Mutating a nanobody against a Planctomycetota globin domain

The target is a globin domain-containing protein from Planctomycetota.

Target sequence: MDINESVEAILSDKQVMCELFFRRFLEKHPEARQYFADADMTKQANFLTIALAIIEDHYEHEYRTTEHYLKVLGTRHRKWGIPVELYAPFRDCLLETMAEFHGDDWTEELAGQWRKAIDKATETMLEGYDHTYIY

Starting nanobody, numbered sequentially along the chain: QVQLVESGGGLVQAGGSLRLSCVVSGSTISDNSGGWYRQAPGKQRELVAAITSSGTTYYVDSVKGRFTISKDNAKKTVYLQMNSLKPEDTADYFCNLFIFSGGMRKVWGQGTQVTVSS

Backbone model:
Amino acid sequence: MDINESVEAILSDKQVMCELFFRRFLEKHPEARQYFADADMTKQANFLTIALAIIEDHYEHEYRTTEHYLKVLGTRHRKWGIPVELYAPFRDCLLETMAEFHGDDWTEELAGQWRKAIDKATETMLEGYDHTYIY
Amino acid sequence: QVQLVESGGGLVQAGGSLRLSCVVSGSTISDNSGGWYRQAPGKQRELVAAITSSGTTYYVDSVKGRFTISKDNAKKTVYLQMNSLKPEDTADYFCNLFIFSGGMRKVWGQGTQVTVSS
Repeated sequence: MDINESVEAILSDKQVMCELFFRRFLEKHPEARQYFADADMTKQANFLTIALAIIEDHYEHEYRTTEHYLKVLGTRHRKWGIPVELYAPFRDCLLETMAEFHGDDWTEELAGQWRKAIDKATETMLEGYDHTYIY
Repeated sequence: QVQLVESGGGLVQAGGSLRLSCVVSGSTISDNSGGWYRQAPGKQRELVAAITSSGTTYYVDSVKGRFTISKDNAKKTVYLQMNSLKPEDTADYFCNLFIFSGGMRKVWGQGTQVTVSS
């Protein structure tokens, strides 16, 4: 299974992926609960899986529109008051969740690809903390 | 259907104590995350305390050392013990439950008013 096939599998079962992730993330980081107080959790599942597809696409292609989306997302997180210190824990929970979700299909190679993709997207999003990007 | 009912609010003098209760019906709480929020007039709702399924807790800085969140899985109840109350603790207090199974959702209670007089 490569990173593209991983995205396809996640998109096919996004509710399960989202339930595993938010259970894990909010167990480890109960303070993050404040960022989801008013959120529609069905919309959060859709948003998370779309973000993963964009992260994969940014890793593969580096399109300027994808890059801009990630910068805008970073600015939105800053305006919501999400501290930069949550990005590494979020990544770690996401990788652990993907390992659980994919089971035997989760390899060291796939883990390495996702870590690189998420770290690359994080760097781009953090530009939205230093500068304001909007549509 | 899942319902949350808060109780234990009221009028109390500064320095006093109250214990809020949030009784959950229609679900268990052992595998779910609970929280207490508050909203003062003219302000946005803020997270006060949270407790995870495993019992890990969080408190906003303004209540640390004064407030204690806990749960009783057998009674399906989430508690907020509030000690050394201050006038700035005056707000509507809301219980919230994150239910992770069967389609992730949040459930809110109706709220209970806490008024702290000087």

All structures and binding outcomes here are computational predictions, and none has been measured.

1. Q: How does L97Y/K106T, in CDR3, compare with the parent, the best design so far? A: It is predicted to bind far worse, with no reliable pose. The parent's Leu97 only grazes target Arg33, while its Lys106 hydrogen-bonds to the backbone of target Phe36, Ala37 and Ala39. Threonine may be too short for that job, but the bulky tyrosine could equally be responsible.

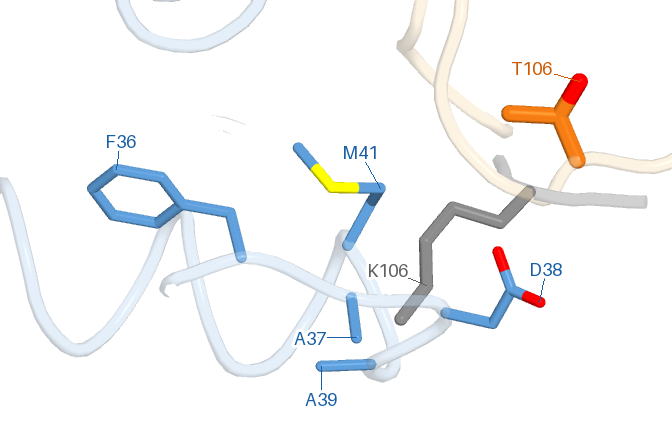
K106T near target Phe36 to Ala39 and Met41, with the old side chain gray, the new one orange and target residues blue. Throughout, dashed lines are the polar contacts of just the one model drawn; a bond that most other predictions lack is treated as absent in the text.

2. Q: What happens with T56R in CDR2 and F100G in CDR3? A: The candidate ranks lower and binds in a different modelled pose. Phe100 lies against target Phe22, Arg23 and Leu26, whereas glycine makes no lasting contact. Thr56 skims target Pro30, but Arg56 reaches target Phe101, His102 and Asp105, forming a salt bridge with the last. These new contacts apparently do not compensate for those lost.

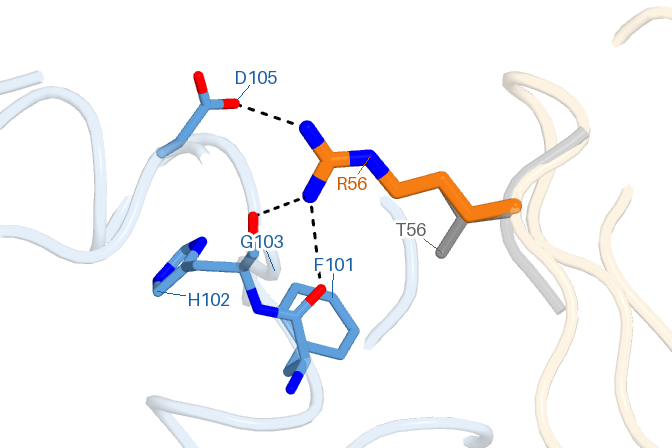
T56R near target Phe101, His102 and Asp105, with the old binder laid onto the new pose.

3. Q: How does CDR2 respond to T52E/S54K? A: The predicted effect is strongly negative, and no dependable pose emerges. Thr52 and Ser54 both hydrogen-bond to target Glu27. Glutamate at 52 would probably repel that acid, and lysine, despite its complementary charge, may be too long to replace serine.

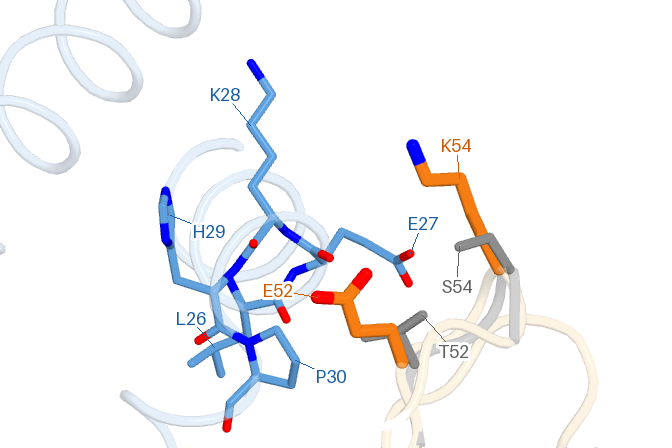
T52E/S54K near target Leu26 to Pro30, with the candidate laid onto the parent's pose.

4. Q: What about D31E in CDR1 with M104L in CDR3? A: This is a better predicted binder and becomes the parent. Leu104 keeps methionine's packing on target Phe22 and Met41 but loses its backbone hydrogen bond to target Glu19. Glu31 likewise drops Asp31's backbone bond to target Arg23. In the framework, Tyr37 gains a bond to the target Arg33 backbone and Leu47 meets target Glu31. The contacts at the mutated positions do not explain the gain.

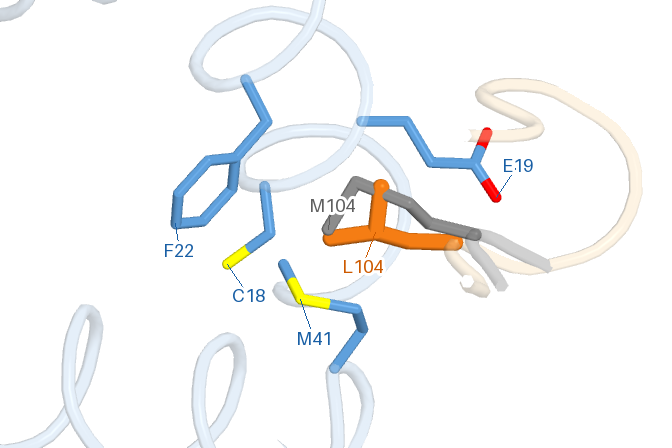
M104L beside target Cys18, Glu19, Phe22 and Met41.

5. Q: Where does Y58R/G103N, spanning CDR2 and CDR3, rank? A: Far lower, without a trustworthy pose. The parent's Tyr58 rests on target Pro30 and Glu31, and Gly103 bonds through its backbone to target Glu19. Arginine may be a poor substitute for a ring against proline, or asparagine may strain a turn that glycine allows.

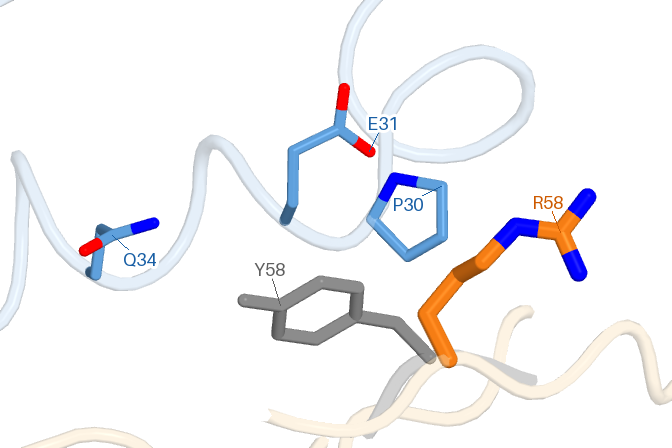
Y58R near target Pro30, Glu31 and Gln34, with the candidate laid onto the parent's pose.

6. Q: How do the same two loops take Y58M/F100H? A: The candidate is a much poorer predicted binder, and its placement is uncertain. Flexible methionine removes the ring over target Pro30, while histidine brings a smaller, more polar ring to target Phe22, Arg23 and Leu26. Either could weaken the nonpolar packing.

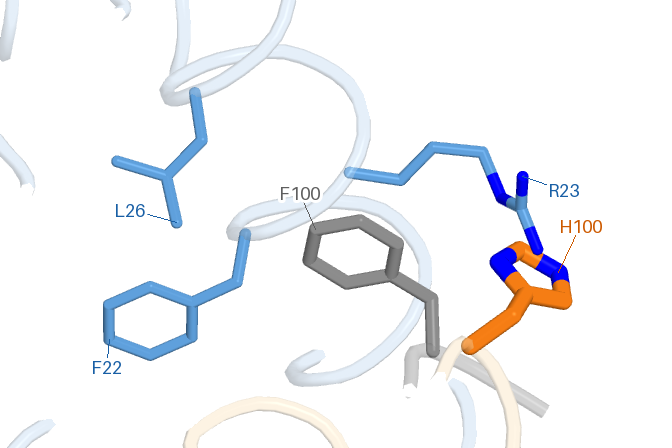
F100H near target Phe22, Arg23 and Leu26, with the candidate laid onto the parent's pose.

7. Q: What does L104N/K106E do in CDR3? A: It is predicted to bind better, and both mutations are carried forward. Asn104 keeps contact with target Phe22 but not Met41, and Glu106 gives up lysine's bonds to the target backbone. Meanwhile, framework Arg45 gains a salt bridge with target Asp38. That bridge may offset the losses, though neither mutation can be credited alone.

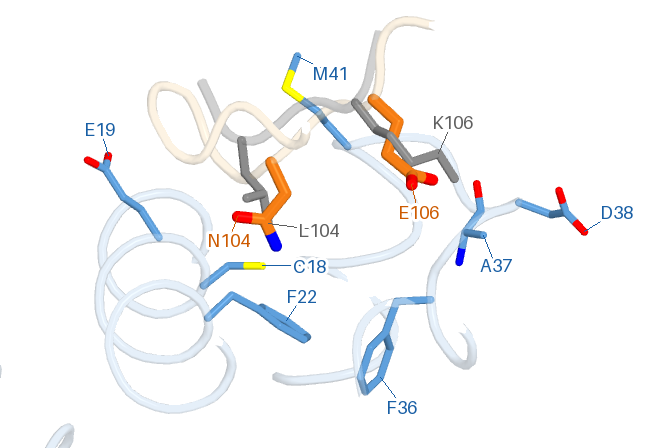
L104N/K106E among target Glu19, Phe22, Phe36 to Asp38 and Met41.

8. Q: What follows from S53R in CDR2 and F100D in CDR3? A: The candidate ranks far lower, in a different pose. Ser53 hydrogen-bonds to target Glu27, but Arg53 ends up against target Asp13. Asp100 only brushes target Lys14, away from the patch that Phe100 covers. A small acid is probably ill suited to that largely nonpolar surface, and arginine may also disrupt the fit.

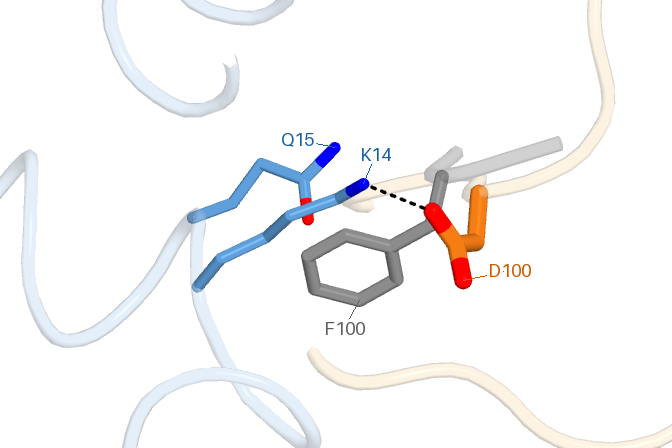
F100D near target Lys14 and Gln15, with the old binder laid onto the new pose.

9. Q: How does L97E/S101G, within CDR3, fare? A: Its predicted effect is strongly negative, leaving no reliable pose. The parent's Leu97 and Ser101 hardly meet the target, so lost contacts explain little. Both candidates that replace Leu97 rank far lower, which suggests that it may support the loop's shape.

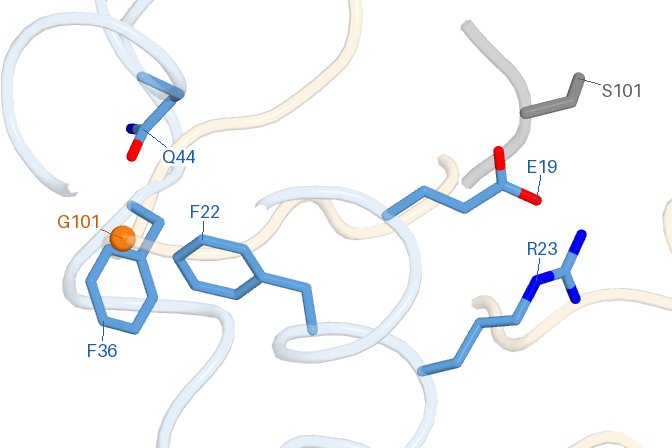
S101G near target Glu19, Phe22, Arg23 and Phe36, with the candidate laid onto the parent's pose.

10. Q: What if CDR3 takes N96D/S101D? A: The candidate ranks higher and becomes the parent. Asn96's hydrogen bond to target Arg33 turns into a salt bridge from Asp96, while Asp101 stays peripheral, near target Glu19. Binder Ser33 regains a bond to Arg33, and Ser53 and Ser54 regain backbone bonds to target Glu27. Adding a complementary charge without adding bulk plausibly helps, although N96D is not tested alone.

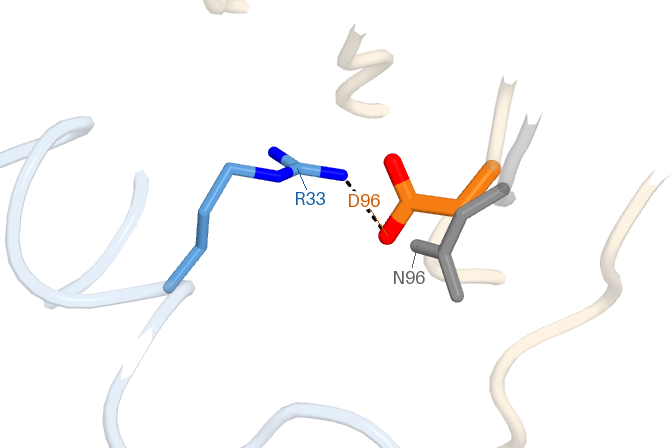
N96D beside target Arg33.

11. Q: What is the effect of D96E/E106V in CDR3? A: The candidate is predicted to bind worse. Glu96 preserves the salt bridge with target Arg33. Val106 still touches target Ala37 and removes the like-charge pairing with target Asp38, but it loses Glu106's bond to that residue's backbone. Framework Trp108 also loses its bond to Asp38. These losses, or the extra length at 96, may account for the drop.

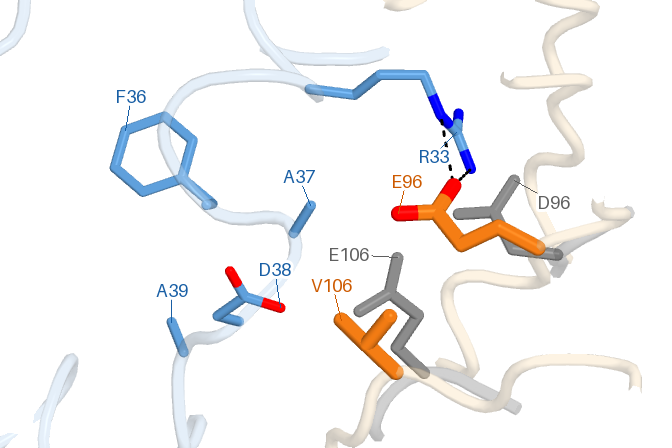
D96E/E106V near target Arg33 and Phe36 to Ala39.

12. Q: How does G34D in CDR1 combine with F98I in CDR3? A: They make a poorer predicted binder. Asp34, like glycine, scarcely meets target Arg33 and forms no salt bridge. Phe98 spans target Leu26, Arg33 and Phe36, whereas Ile98 reaches only Arg33, and the binder's Arg45 bridge to target Asp38 disappears. Isoleucine is hydrophobic but seems too small to cover this patch.

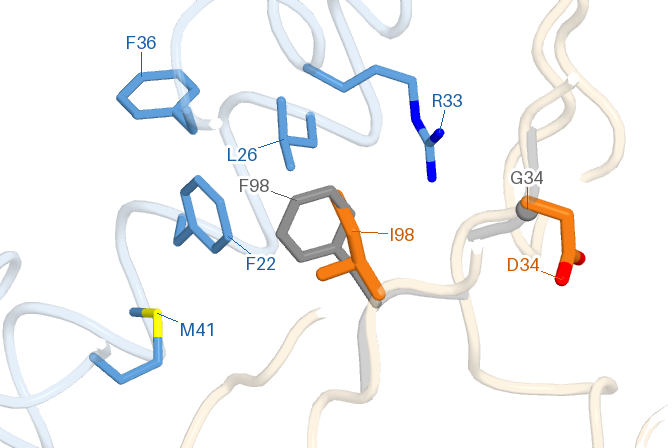
G34D/F98I near target Leu26, Arg33 and Phe36.

13. Q: What comes of S53R in CDR2 with N104S in CDR3? A: The candidate ranks far lower and has no dependable pose. The parent's Ser53 bonds to target Glu27 through both backbone and side chain, and Asn104 lies against target Glu19 and Met41. Both candidates carrying Arg53 fall sharply, hinting at crowding near Glu27, though the shorter Ser104 may also cost contact.

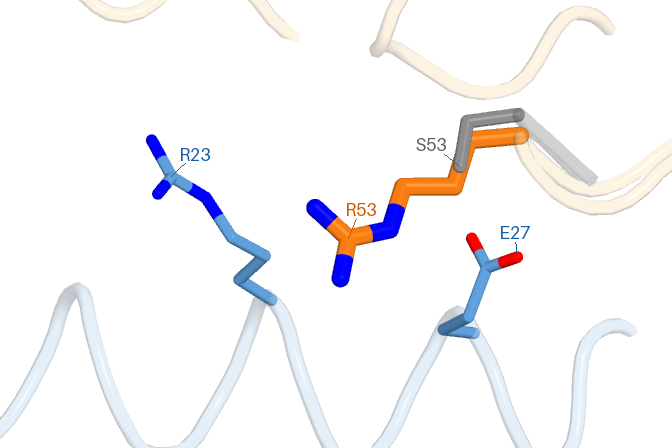
S53R near target Arg23 and Glu27, with the candidate laid onto the parent's pose.

14. Q: And T56F in CDR2 with E106R in CDR3? A: The predicted effect is negative and large. Phe56 sits on target Pro30 as threonine does. Arg106 trades glutamate's contacts with target Ala37 and Asp38 for bonds to the backbone of target Arg33 and Phe36, bringing its charge close to Arg33's. The binder's Arg45 salt bridge and Phe98's contact with Phe36 both vanish. Repulsion may be shifting the loop, although Phe56 could contribute.

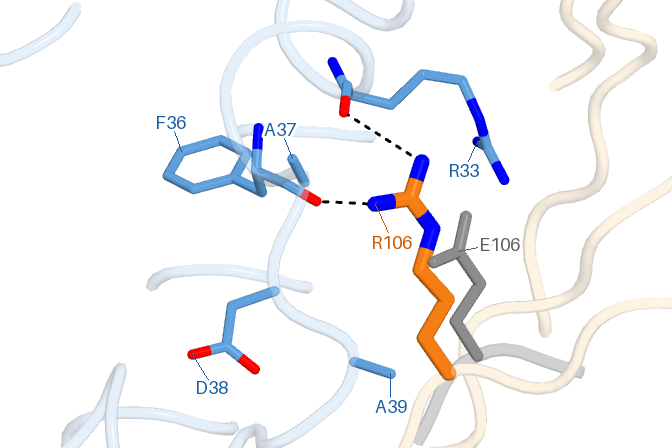
E106R near target Arg33 and Phe36 to Ala39.

15. Q: How does S53G in CDR2 with D101E in CDR3 compare? A: It ranks about level with the parent, which is retained. Gly53 loses serine's bonds to target Glu27, Glu101 remains peripheral, and nearby CDR3 contacts shift modestly. Ser53's bonds therefore look dispensable, unless those shifts compensate for them.

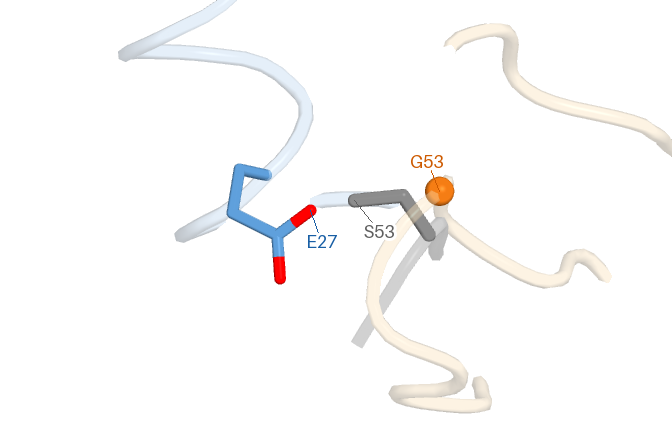
S53G beside target Glu27.

16. Q: What results from A50Y in CDR2 and F98Q in CDR3? A: The candidate is predicted to bind far worse, with no credible pose. Ala50 fits against target Pro30, where tyrosine may lack room. Glutamine replaces Phe98's ring with a polar group that probably suits target Leu26 and Phe36 poorly.

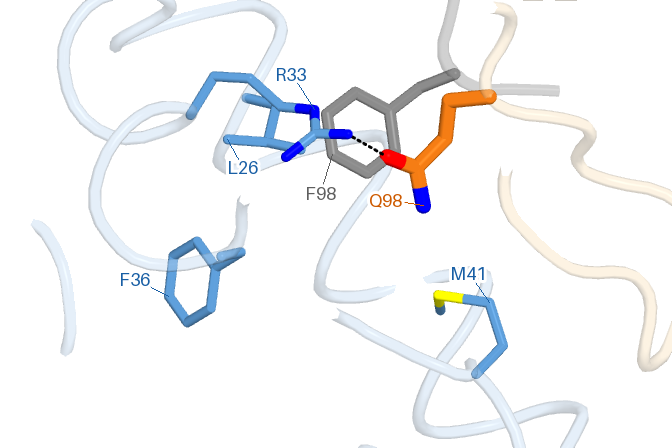
F98Q near target Leu26, Arg33, Phe36 and Met41.

17. Q: What does CDR3 make of F100L/E106S? A: This is a poorer predicted binder. Phe100 contacts target Glu19, Phe22 and Arg23, while Leu100 keeps only Arg23 and loses the backbone bond to it. Ser106 just grazes target Ala37, without glutamate's bond to the target Asp38 backbone. Both smaller side chains seem to leave the surface less well covered.

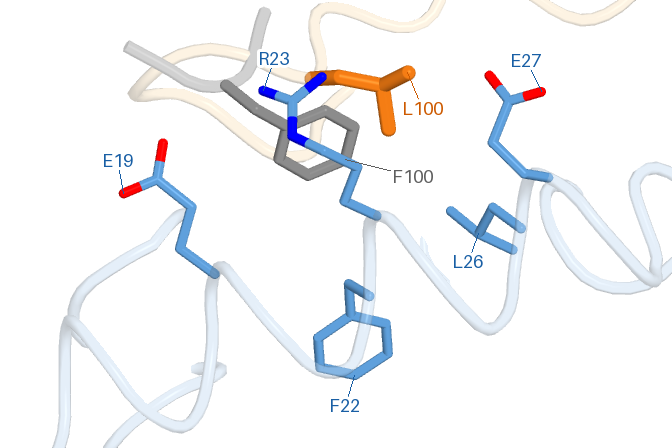
F100L near target Glu19, Phe22, Arg23, Leu26 and Glu27.

The best design is candidate 10, which carries D31E/N96D/S101D/M104N/K106E relative to the start. It ranks far higher than the starting nanobody and has a confidently predicted interface.

Final sequence: QVQLVESGGGLVQAGGSLRLSCVVSGSTISENSGGWYRQAPGKQRELVAAITSSGTTYYVDSVKGRFTISKDNAKKTVYLQMNSLKPEDTADYFCDLFIFDGGNREVWGQGTQVTVSS

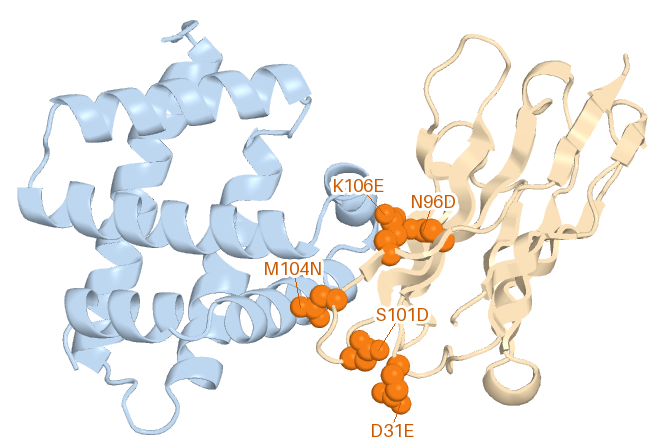
The final complex, with the target pale blue, the binder pale orange and the side chains that differ from the start as orange spheres.

What does this target want from a binder? Because mutations come in pairs, preferences at single positions are inferences. The predictions favor aromatic rings at three binder positions: Phe98 against target Leu26, Arg33 and Phe36; Phe100 against target Glu19, Phe22 and Arg23; and Tyr58 over target Pro30 and Glu31. They also favor a short acid at binder position 96 facing target Arg33, and small hydroxyl side chains at 52 and 54 for target Glu27.

Around target Ala37 and Asp38, the favored arrangement combines binder Glu106 with framework Arg45 and Trp108, despite the like charges of Glu106 and Asp38. Binder position 104 accommodates methionine, leucine or asparagine near target Met41.

The predictions argue against smaller or more polar replacements for the three rings, bulk at binder positions 50 and 53, long charged side chains at 52 and 54, and arginine at 106. They also favor leaving binder Leu97 alone, even though it makes little contact with the target.